Mutating a minibinder against a helix-turn-helix domain protein

The starting design is a helical minibinder of 74 residues that rests its third and fourth helices against a helix-turn-helix domain protein from Eubacteriales.

Starting design: MSAEEFARRVEGMSAEEMIRELERVAKTLTPEEVLRHARVLFRMIKDPEDRRRLLRVLGRAYDEAMAREEAAAS

Target, possibly one domain of the full protein: MKNVNNATNNIENNEAINNATELKIPRMVPIQTVADECGFSYKTLWKMCKENQIVYIKAGNKYLINFDKFIEFLNTGVQE

A model of the two together, with the target as the first chain:
Amino acid sequence: MKNVNNATNNIENNEAINNATELKIPRMVPIQTVADECGFSYKTLWKMCKENQIVYIKAGNKYLINFDKFIEFLNTGVQE
Amino acid sequence: MSAEEFARRVEGMSAEEMIRELERVAKTLTPEEVLRHARVLFRMIKDPEDRRRLLRVLGRAYDEAMAREEAAAS
């Protein structure tokens, strides 16, 4: 298995382009960031996470929402 | 009003008119109904700026529906 020490150089390329999200880097954002960009309150988004209605991870004591999956949920109603 | 009736009502409206109609109708909807109605609009509205406006109205409408549901349950 090849060691991927060169991955650091690839990260620098991603920073140079506003298209980083098009490179399939997941946009894991704090709940407050989603609230700031949408009309949903922090309370509502937190409840959606707690009820497993949307895709998130817990990083320590923080919830990070997969923003693309959140938008997909709004469009289709399917959760995972 | 069902999401099917809503779809027929907004057919032919501009994106701005559709979003205003969602905001108006949502005042009588449950949280789940708000999402179903919004999905109708996400299928019709493709312009990124209009979809961003839709997201803001949707989030507000959903929060208000949640608040109404909680008040009715207490």

Binder helix 3 lies along target F73 to T76. Helix 4 covers target F40 and L74 and runs on past the target helix bearing K43, T44, K47 and M48. All structures and outcomes here come from computation, with nothing measured experimentally. Each variant is made from and compared with the working design, the best one so far.

1. Problem: Binder R51 hydrogen-bonds to target N75, L58 rests against target F40 and L74, and E70 forms a salt bridge with target K43. What do R51->E, L58->K and E70->Q do? Solution: The variant is far inferior by the score and cannot be placed reliably on the target. A charge on a hydrophobic patch and the loss of polar pairings may both contribute.

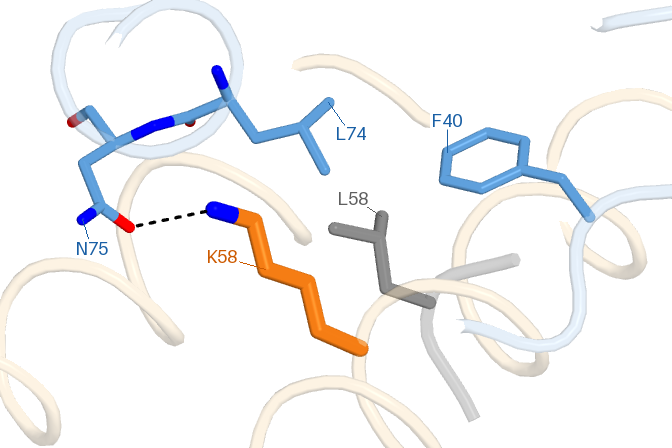
L58->K is shown near target F40, L74 and N75, with the old side chain gray, the new one orange and target residues blue. Here and below, any dashes link polar atoms that lie close in one sampled model; only those that persist from model to model count as bonds in the text.

2. Problem: Binder F42 lies against target L74 and N75. What if F42->Y joins R51->K and E70->H, which alter the partners of target N75 and K43? Solution: The predicted effect is strongly negative, and no dependable binding arrangement emerges. Lysine and histidine may fail to reproduce the original polar contacts, but no mutation can be singled out.

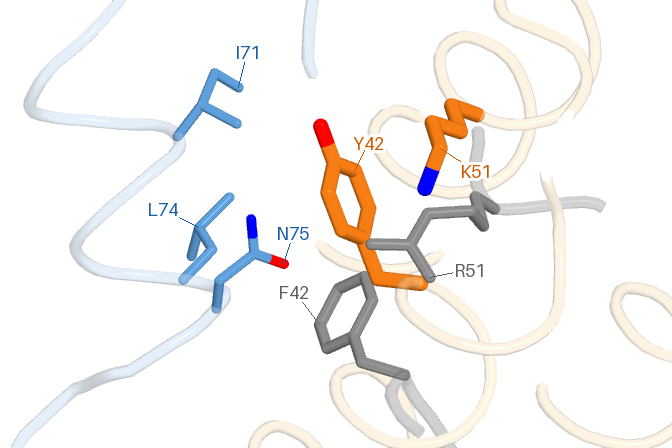
F42->Y and R51->K appear beside target I71, L74 and N75.

3. Problem: Binder R39 touches target N75 and T76, L58 meets target F40 and L74, and Y62 covers target F40, T44 and M48. How do R39->P, L58->Y and Y62->W fare? Solution: They are predicted to be damaging, and the binder's placement becomes uncertain. Larger rings may crowd target F40, while proline can strain a helix.

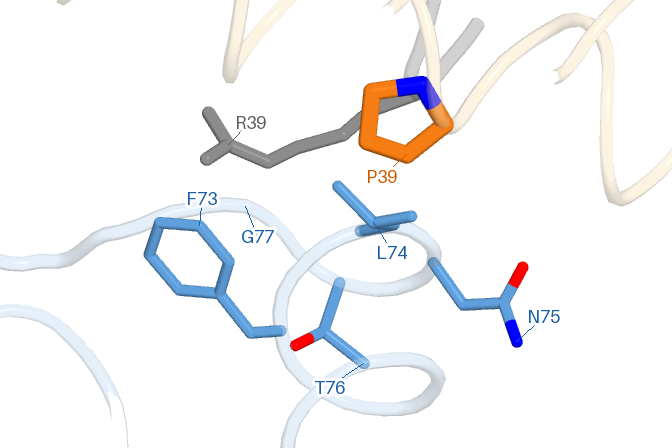
R39->P is drawn with target F73 through G77.

4. Problem: Binder L58 contacts target F40 and L74, G59 grazes target G39 and F40, and D63 touches target F40 while hydrogen-bonding to S41 and T44. What follows from L58->P, G59->I and D63->F? Solution: A much weaker binder is expected, with no clear placement. Proline probably disturbs helix 4, isoleucine adds bulk close to the target, and a phenyl ring cannot make aspartate's hydrogen bonds.

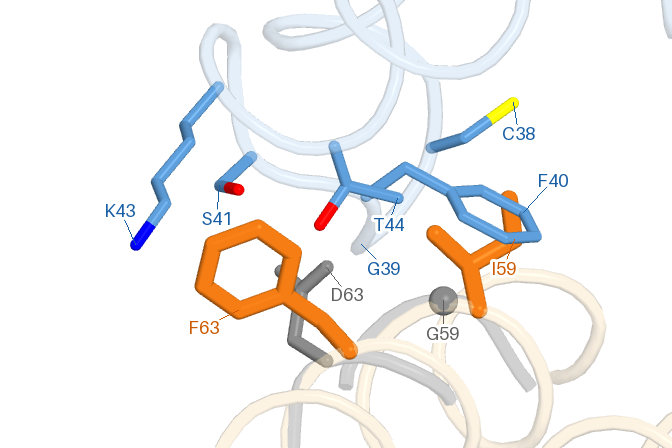
D63->F and G59->I are overlaid on the earlier pose near target C38 through S41, K43 and T44.

5. Problem: Binder F42 meets target L74 and N75, and M66 leans on target K47. What is the effect of F42->Y with M66->F? Solution: By the score, this pair is far inferior. The modelled complex is too uncertain for its contacts to explain why.

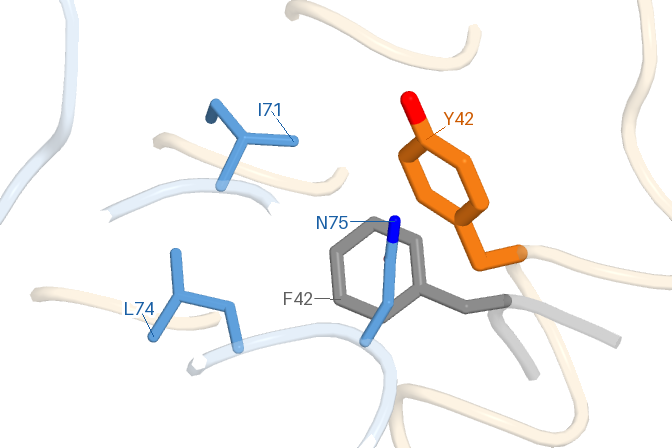
F42->Y is shown with target I71, L74 and N75.

6. Problem: Binder R39 contacts target N75 and T76, R56 skims target D36 through G39, and D63 bonds to target S41 and T44. What about R39->L, R56->M and D63->S? Solution: The combination is predicted to be very damaging and yields no trustworthy complex. Serine is shorter than aspartate and uncharged, so it may not sustain the same bonds, though removing the arginines could also matter.

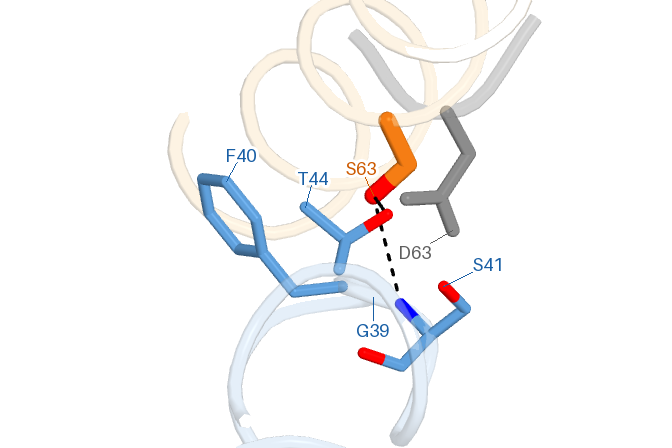
D63->S appears with target G39, F40, S41 and T44.

7. Problem: Binder loop residue D47 has no lasting target contact, G59 brushes target G39 and F40, and M66 touches target K47. What comes of D47->S, G59->S and M66->F? Solution: The predicted effect is strongly negative, leaving the binding arrangement unresolved. The larger side chains may not fit this pose, or D47 may support the binder's own loop.

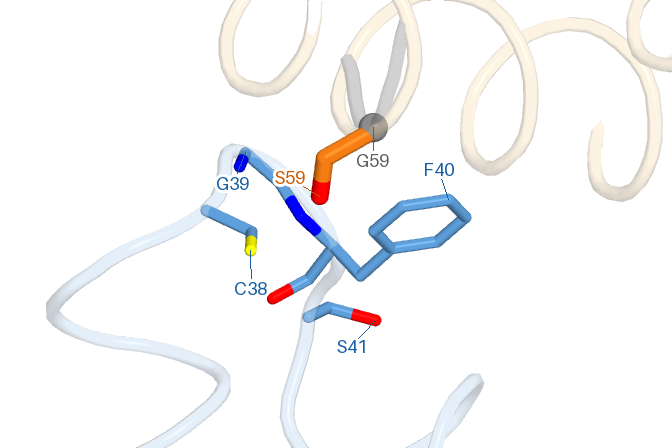
G59->S is overlaid on the earlier pose beside target C38 through S41.

8. Problem: Binder R39 lies against target N75 and T76, and L55 against target C38 and I71. How do R39->P and L55->R compare? Solution: They are predicted to be tolerated, with no real change, so the starting design remains the working design. P39 touches target N75, T76 and G77, R55 meets target I71 and L74, and binder R51 loses its bond to target N75. The new packing may offset the losses. It also suggests that proline alone does not explain variant 3.

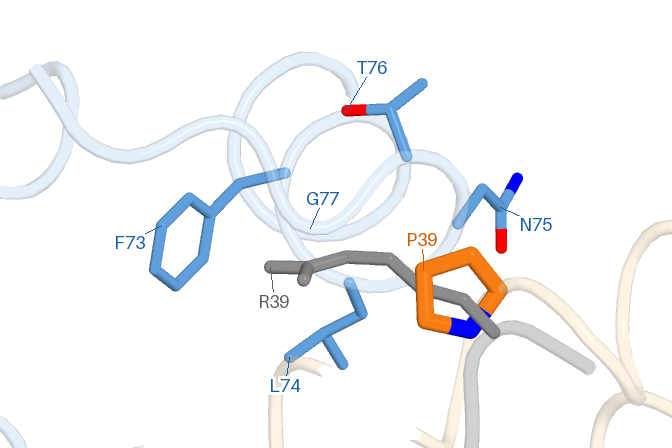
R39->P is shown alongside target F73 through G77.

9. Problem: Along binder helix 4, L55 contacts target C38 and I71, G59 grazes target G39 and F40, and M66 meets target K47. What happens with L55->A, G59->S and M66->F? Solution: This variant is far superior by the score and becomes the working design. The binder shifts, setting A55 against target G39 and F40, and F66 against target K47 and E51. S59 hydrogen-bonds to the backbone of target S41 and, through its own backbone, to target T44. Binder R39 leaves target N75 and T76 for a bond to the backbone of F73, and binder L35 reaches target Q53. Variant 7 shared G59->S and M66->F, so the small alanine plausibly permits a pose that suits them, although that variant also carried D47->S.

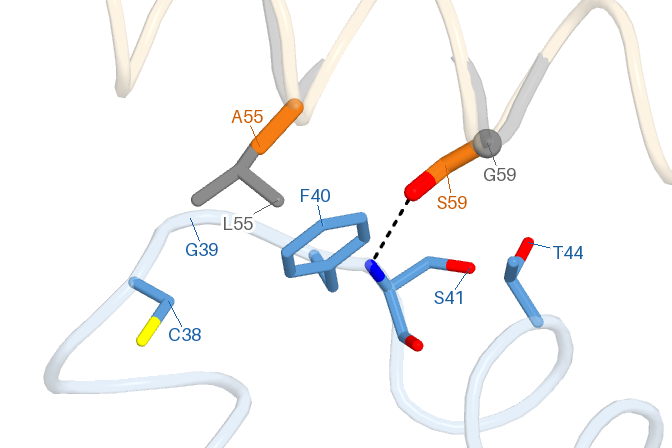
L55->A and G59->S appear with target C38 through S41 and T44, with the old binder overlaid on the new pose.

10. Problem: Binder Y62 now rests on target T44, K47 and M48, while E70 only brushes target K47. What do Y62->R and E70->I bring? Solution: The variant is expected to be a much weaker binder. R62 forms a salt bridge with target E51, and I70 makes no consistent contact. Binder R52 loses its bonds to the backbone of target D36 and E37, and S59 its bond to target T44. The salt bridge seems a poor substitute for a ring that seats helix 4.

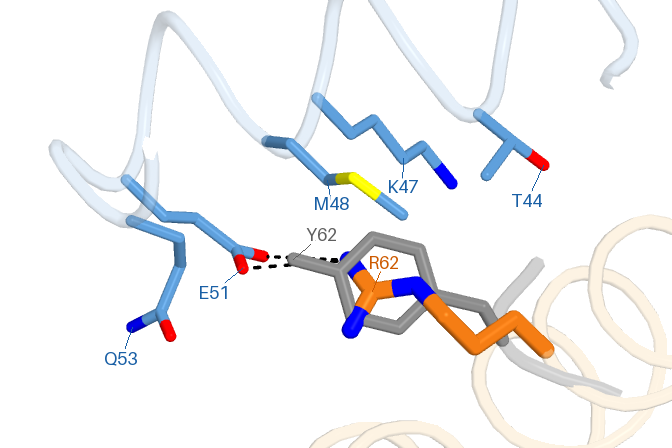
Y62->R is drawn among target T44, K47, M48, E51 and Q53.

11. Problem: Binder R36 skims target V78, and R51 bonds to target N75. Binder R43 contacts target N75, T76 and Q79 and bonds to the backbone of G77. How do R36->Y, R43->M and R51->M fare? Solution: Together they are predicted to be highly damaging, with no reliable fit to the target. Methionine keeps much of arginine's length but lacks its hydrogen-bond donors, which this polar stretch probably favors.

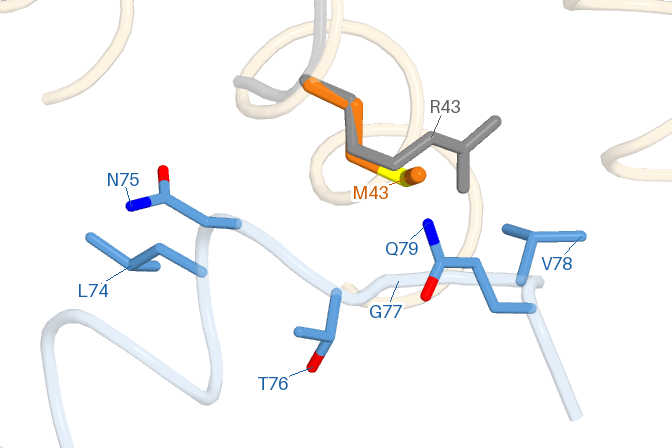
R43->M is overlaid on the earlier pose near target L74 through Q79.

12. Problem: In binder helix 3, L35 touches target Q53 and F73, and R43 reaches along the target loop around G77. What results from L35->M and R43->V? Solution: The variant is inferior by the score. M35 contacts target M48 and F73, but V43 only grazes target N75, T76 and G77. Valine's short, nonpolar side chain is the likelier cause, since the bond to the target backbone disappears.

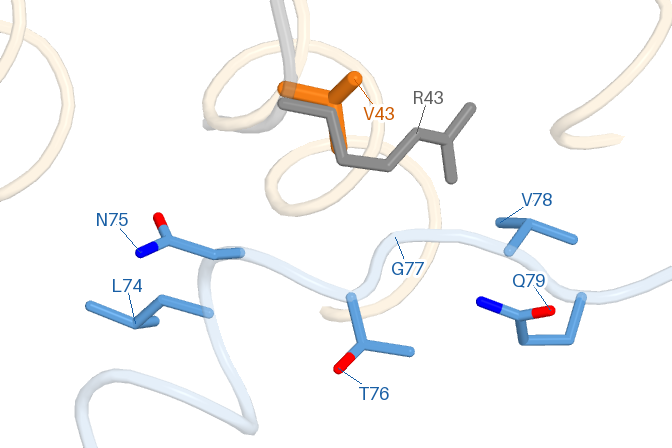
R43->V is shown beside target L74 through Q79.

13. Problem: Binder E32 has no stable target contact, L58 sits on target F40, and D63 touches target K43 and bonds to T44. What do E32->R, L58->G and D63->R do? Solution: Their predicted effect is strongly negative, and the binder finds no convincing position. Glycine may loosen helix 4, and arginine at 63 would bring positive charge near target K43.

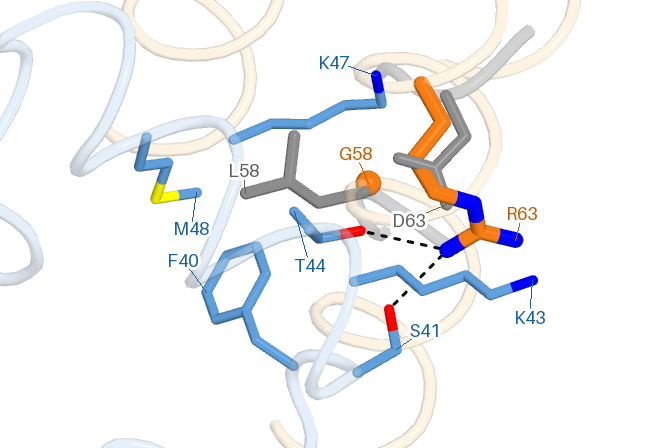
D63->R and L58->G appear with target F40, S41, K43, T44, K47 and M48.

14. Problem: Binder loop residue E11 makes no lasting target contact, and F42 lies against target F40 and L74. What follows from E11->R and F42->Y? Solution: The pair is predicted to be advantageous and is carried into the working design. R11 lightly touches target E80, and Y42 keeps the contacts of the old ring. Binder R39 gains hydrogen bonds to target T76, while L35 leaves target F73 and R43 loses its packing against target N75. A better charge match near target E80 and the new bonds may explain the gain, but neither mutation is tested alone. F42->Y also appeared in variants 2 and 5, so its value may depend on the pose and accompanying mutations.

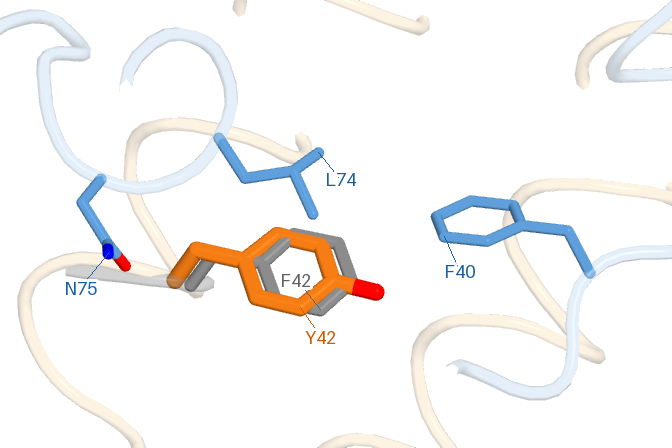
F42->Y is drawn with target F40, L74 and N75.

15. Problem: Binder R11 brushes target E80, Y42 meets target F40 and L74, and R43 bonds to target Q79 and the backbone of N75 and G77. What about R11->N, Y42->W and R43->T? Solution: A much weaker binder is expected. N11 loses touch with the target, and T43 contacts only target N75. W42 keeps its packing and bonds to target N75, while binder R51 loses that bond. Removing R43's network is probably a major cost.

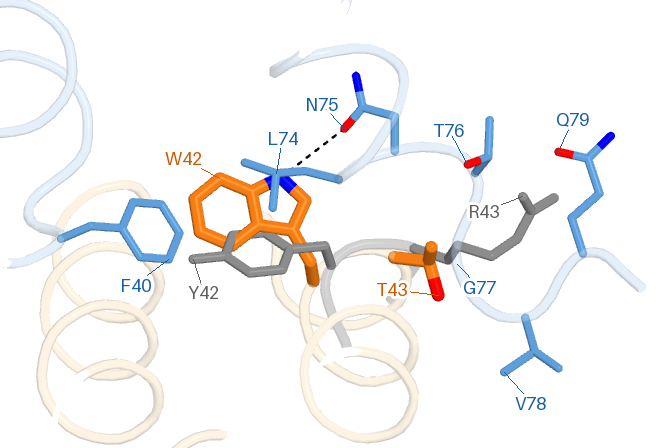
R43->T and Y42->W are shown with target F40 and L74 through Q79.

16. Problem: Binder Y62 covers target T44, K47 and M48, and D63 bonds to target T44. What is the effect of Y62->E and D63->N? Solution: The result is far inferior by the score, and its placement is unreliable. Glutamate might seem suited to the nearby target lysines, but it probably cannot replace the ring's broad surface. Neutralizing position 63 may add to the loss.

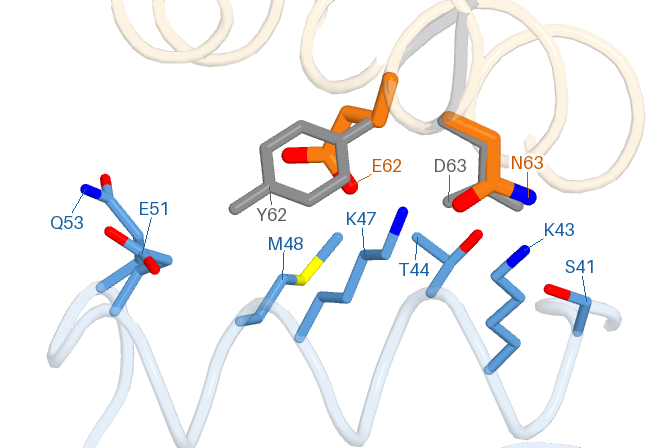
Y62->E and D63->N are overlaid on the earlier pose near target S41, K43, T44, K47, M48, E51 and Q53.

17. Problem: Binder E4, in helix 1, touches target V78, A55 meets target G39 and F40, and L58 also rests on that ring. How do E4->R, A55->V and L58->A fare? Solution: The predicted effect is about neutral, and the working design is unchanged. R4 and V55 keep the old contacts, and R4 adds a bond to the backbone of target Q79. A58 scarcely reaches target F40, but binder S59 now touches it, so gains and losses may cancel.

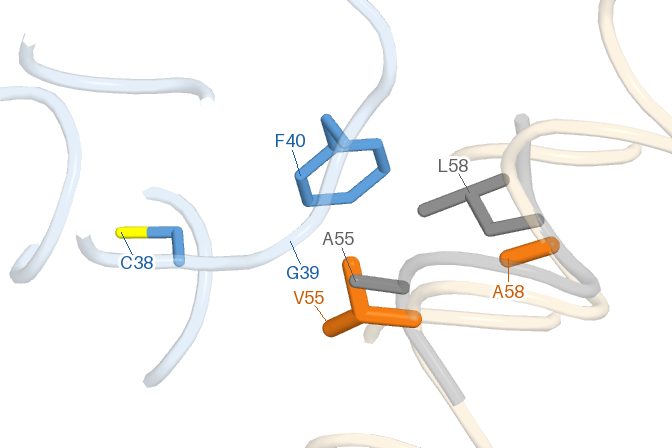
A55->V and L58->A appear beside target C38, G39 and F40.

18. Problem: Binder M18, in helix 2, has no regular target contact, R39 hydrogen-bonds to target F73 and T76, and L58 contacts target F40. What comes of M18->K, R39->K and L58->A? Solution: They are predicted to be tolerated, about level with the working design, and are not kept. K18 stays off the interface, A58 grazes target F40, and K39 retains a bond to target T76 but not the backbone bonds. Binder R51 loses its bond to target N75, while Y42 and R43 gain contact there, perhaps compensating.

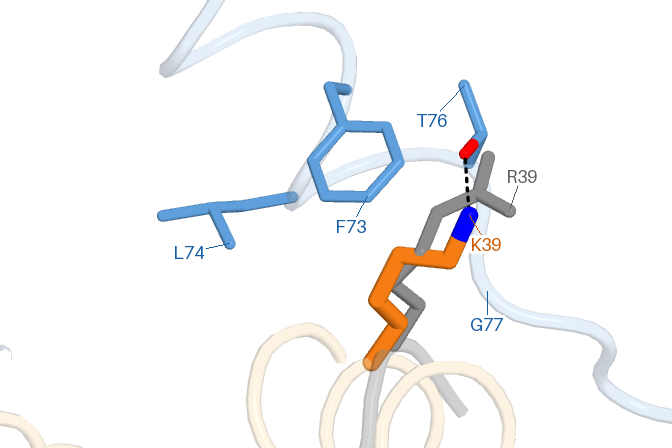
R39->K is drawn with target F73, L74, T76 and G77.

The best design overall is variant 14, which carries L55->A, G59->S and M66->F from variant 9 together with E11->R and F42->Y. It is far superior to the start by the score, and its interface is predicted with confidence.

Final design: MSAEEFARRVRGMSAEEMIRELERVAKTLTPEEVLRHARVLYRMIKDPEDRRRLARVLSRAYDEAFAREEAAAS

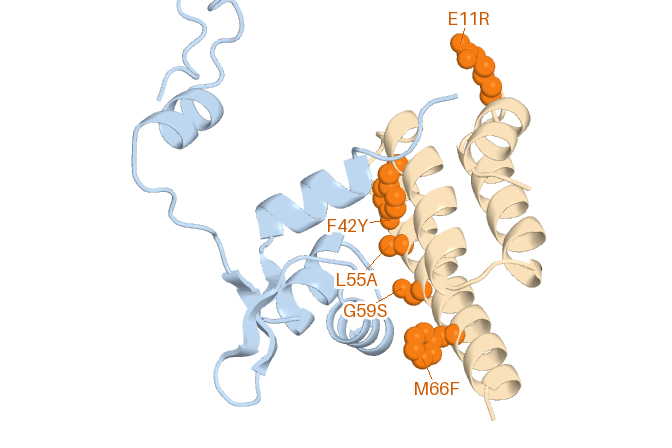
The whole final complex shows the target in pale blue, the binder in pale orange and the side chains that differ from the start as orange spheres.

Along binder helix 4, the predictions favor a close approach to target G39 through T44, with a compact residue at 55, such as alanine or valine, and serine at 59 bonding to the target backbone. These go with phenylalanine at 66, against target K47 and E51, and their benefit appears only as a set. Tyrosine at 62 covers target T44, K47 and M48, and aspartate at 63 bonds to target T44. Every variant replacing either ranks lower, though always with other mutations present.

Along binder helix 3, the predictions favor tyrosine or phenylalanine at 42, against target F40 and L74, and long hydrogen-bond donors facing target F73 through Q79. Position 39 accepts arginine or lysine, whereas every variant lacking arginine at 43 loses ground. Arginine at 51 on helix 4 also looks worth keeping, although its bond to target N75 can vanish without a net cost.

The predictions argue against short or nonpolar residues at binder position 43, charged residues at 62 and the loss of aspartate at 63. At 58, facing target F40, leucine or alanine serves, while lysine, tyrosine, proline and glycine appear only in inferior variants.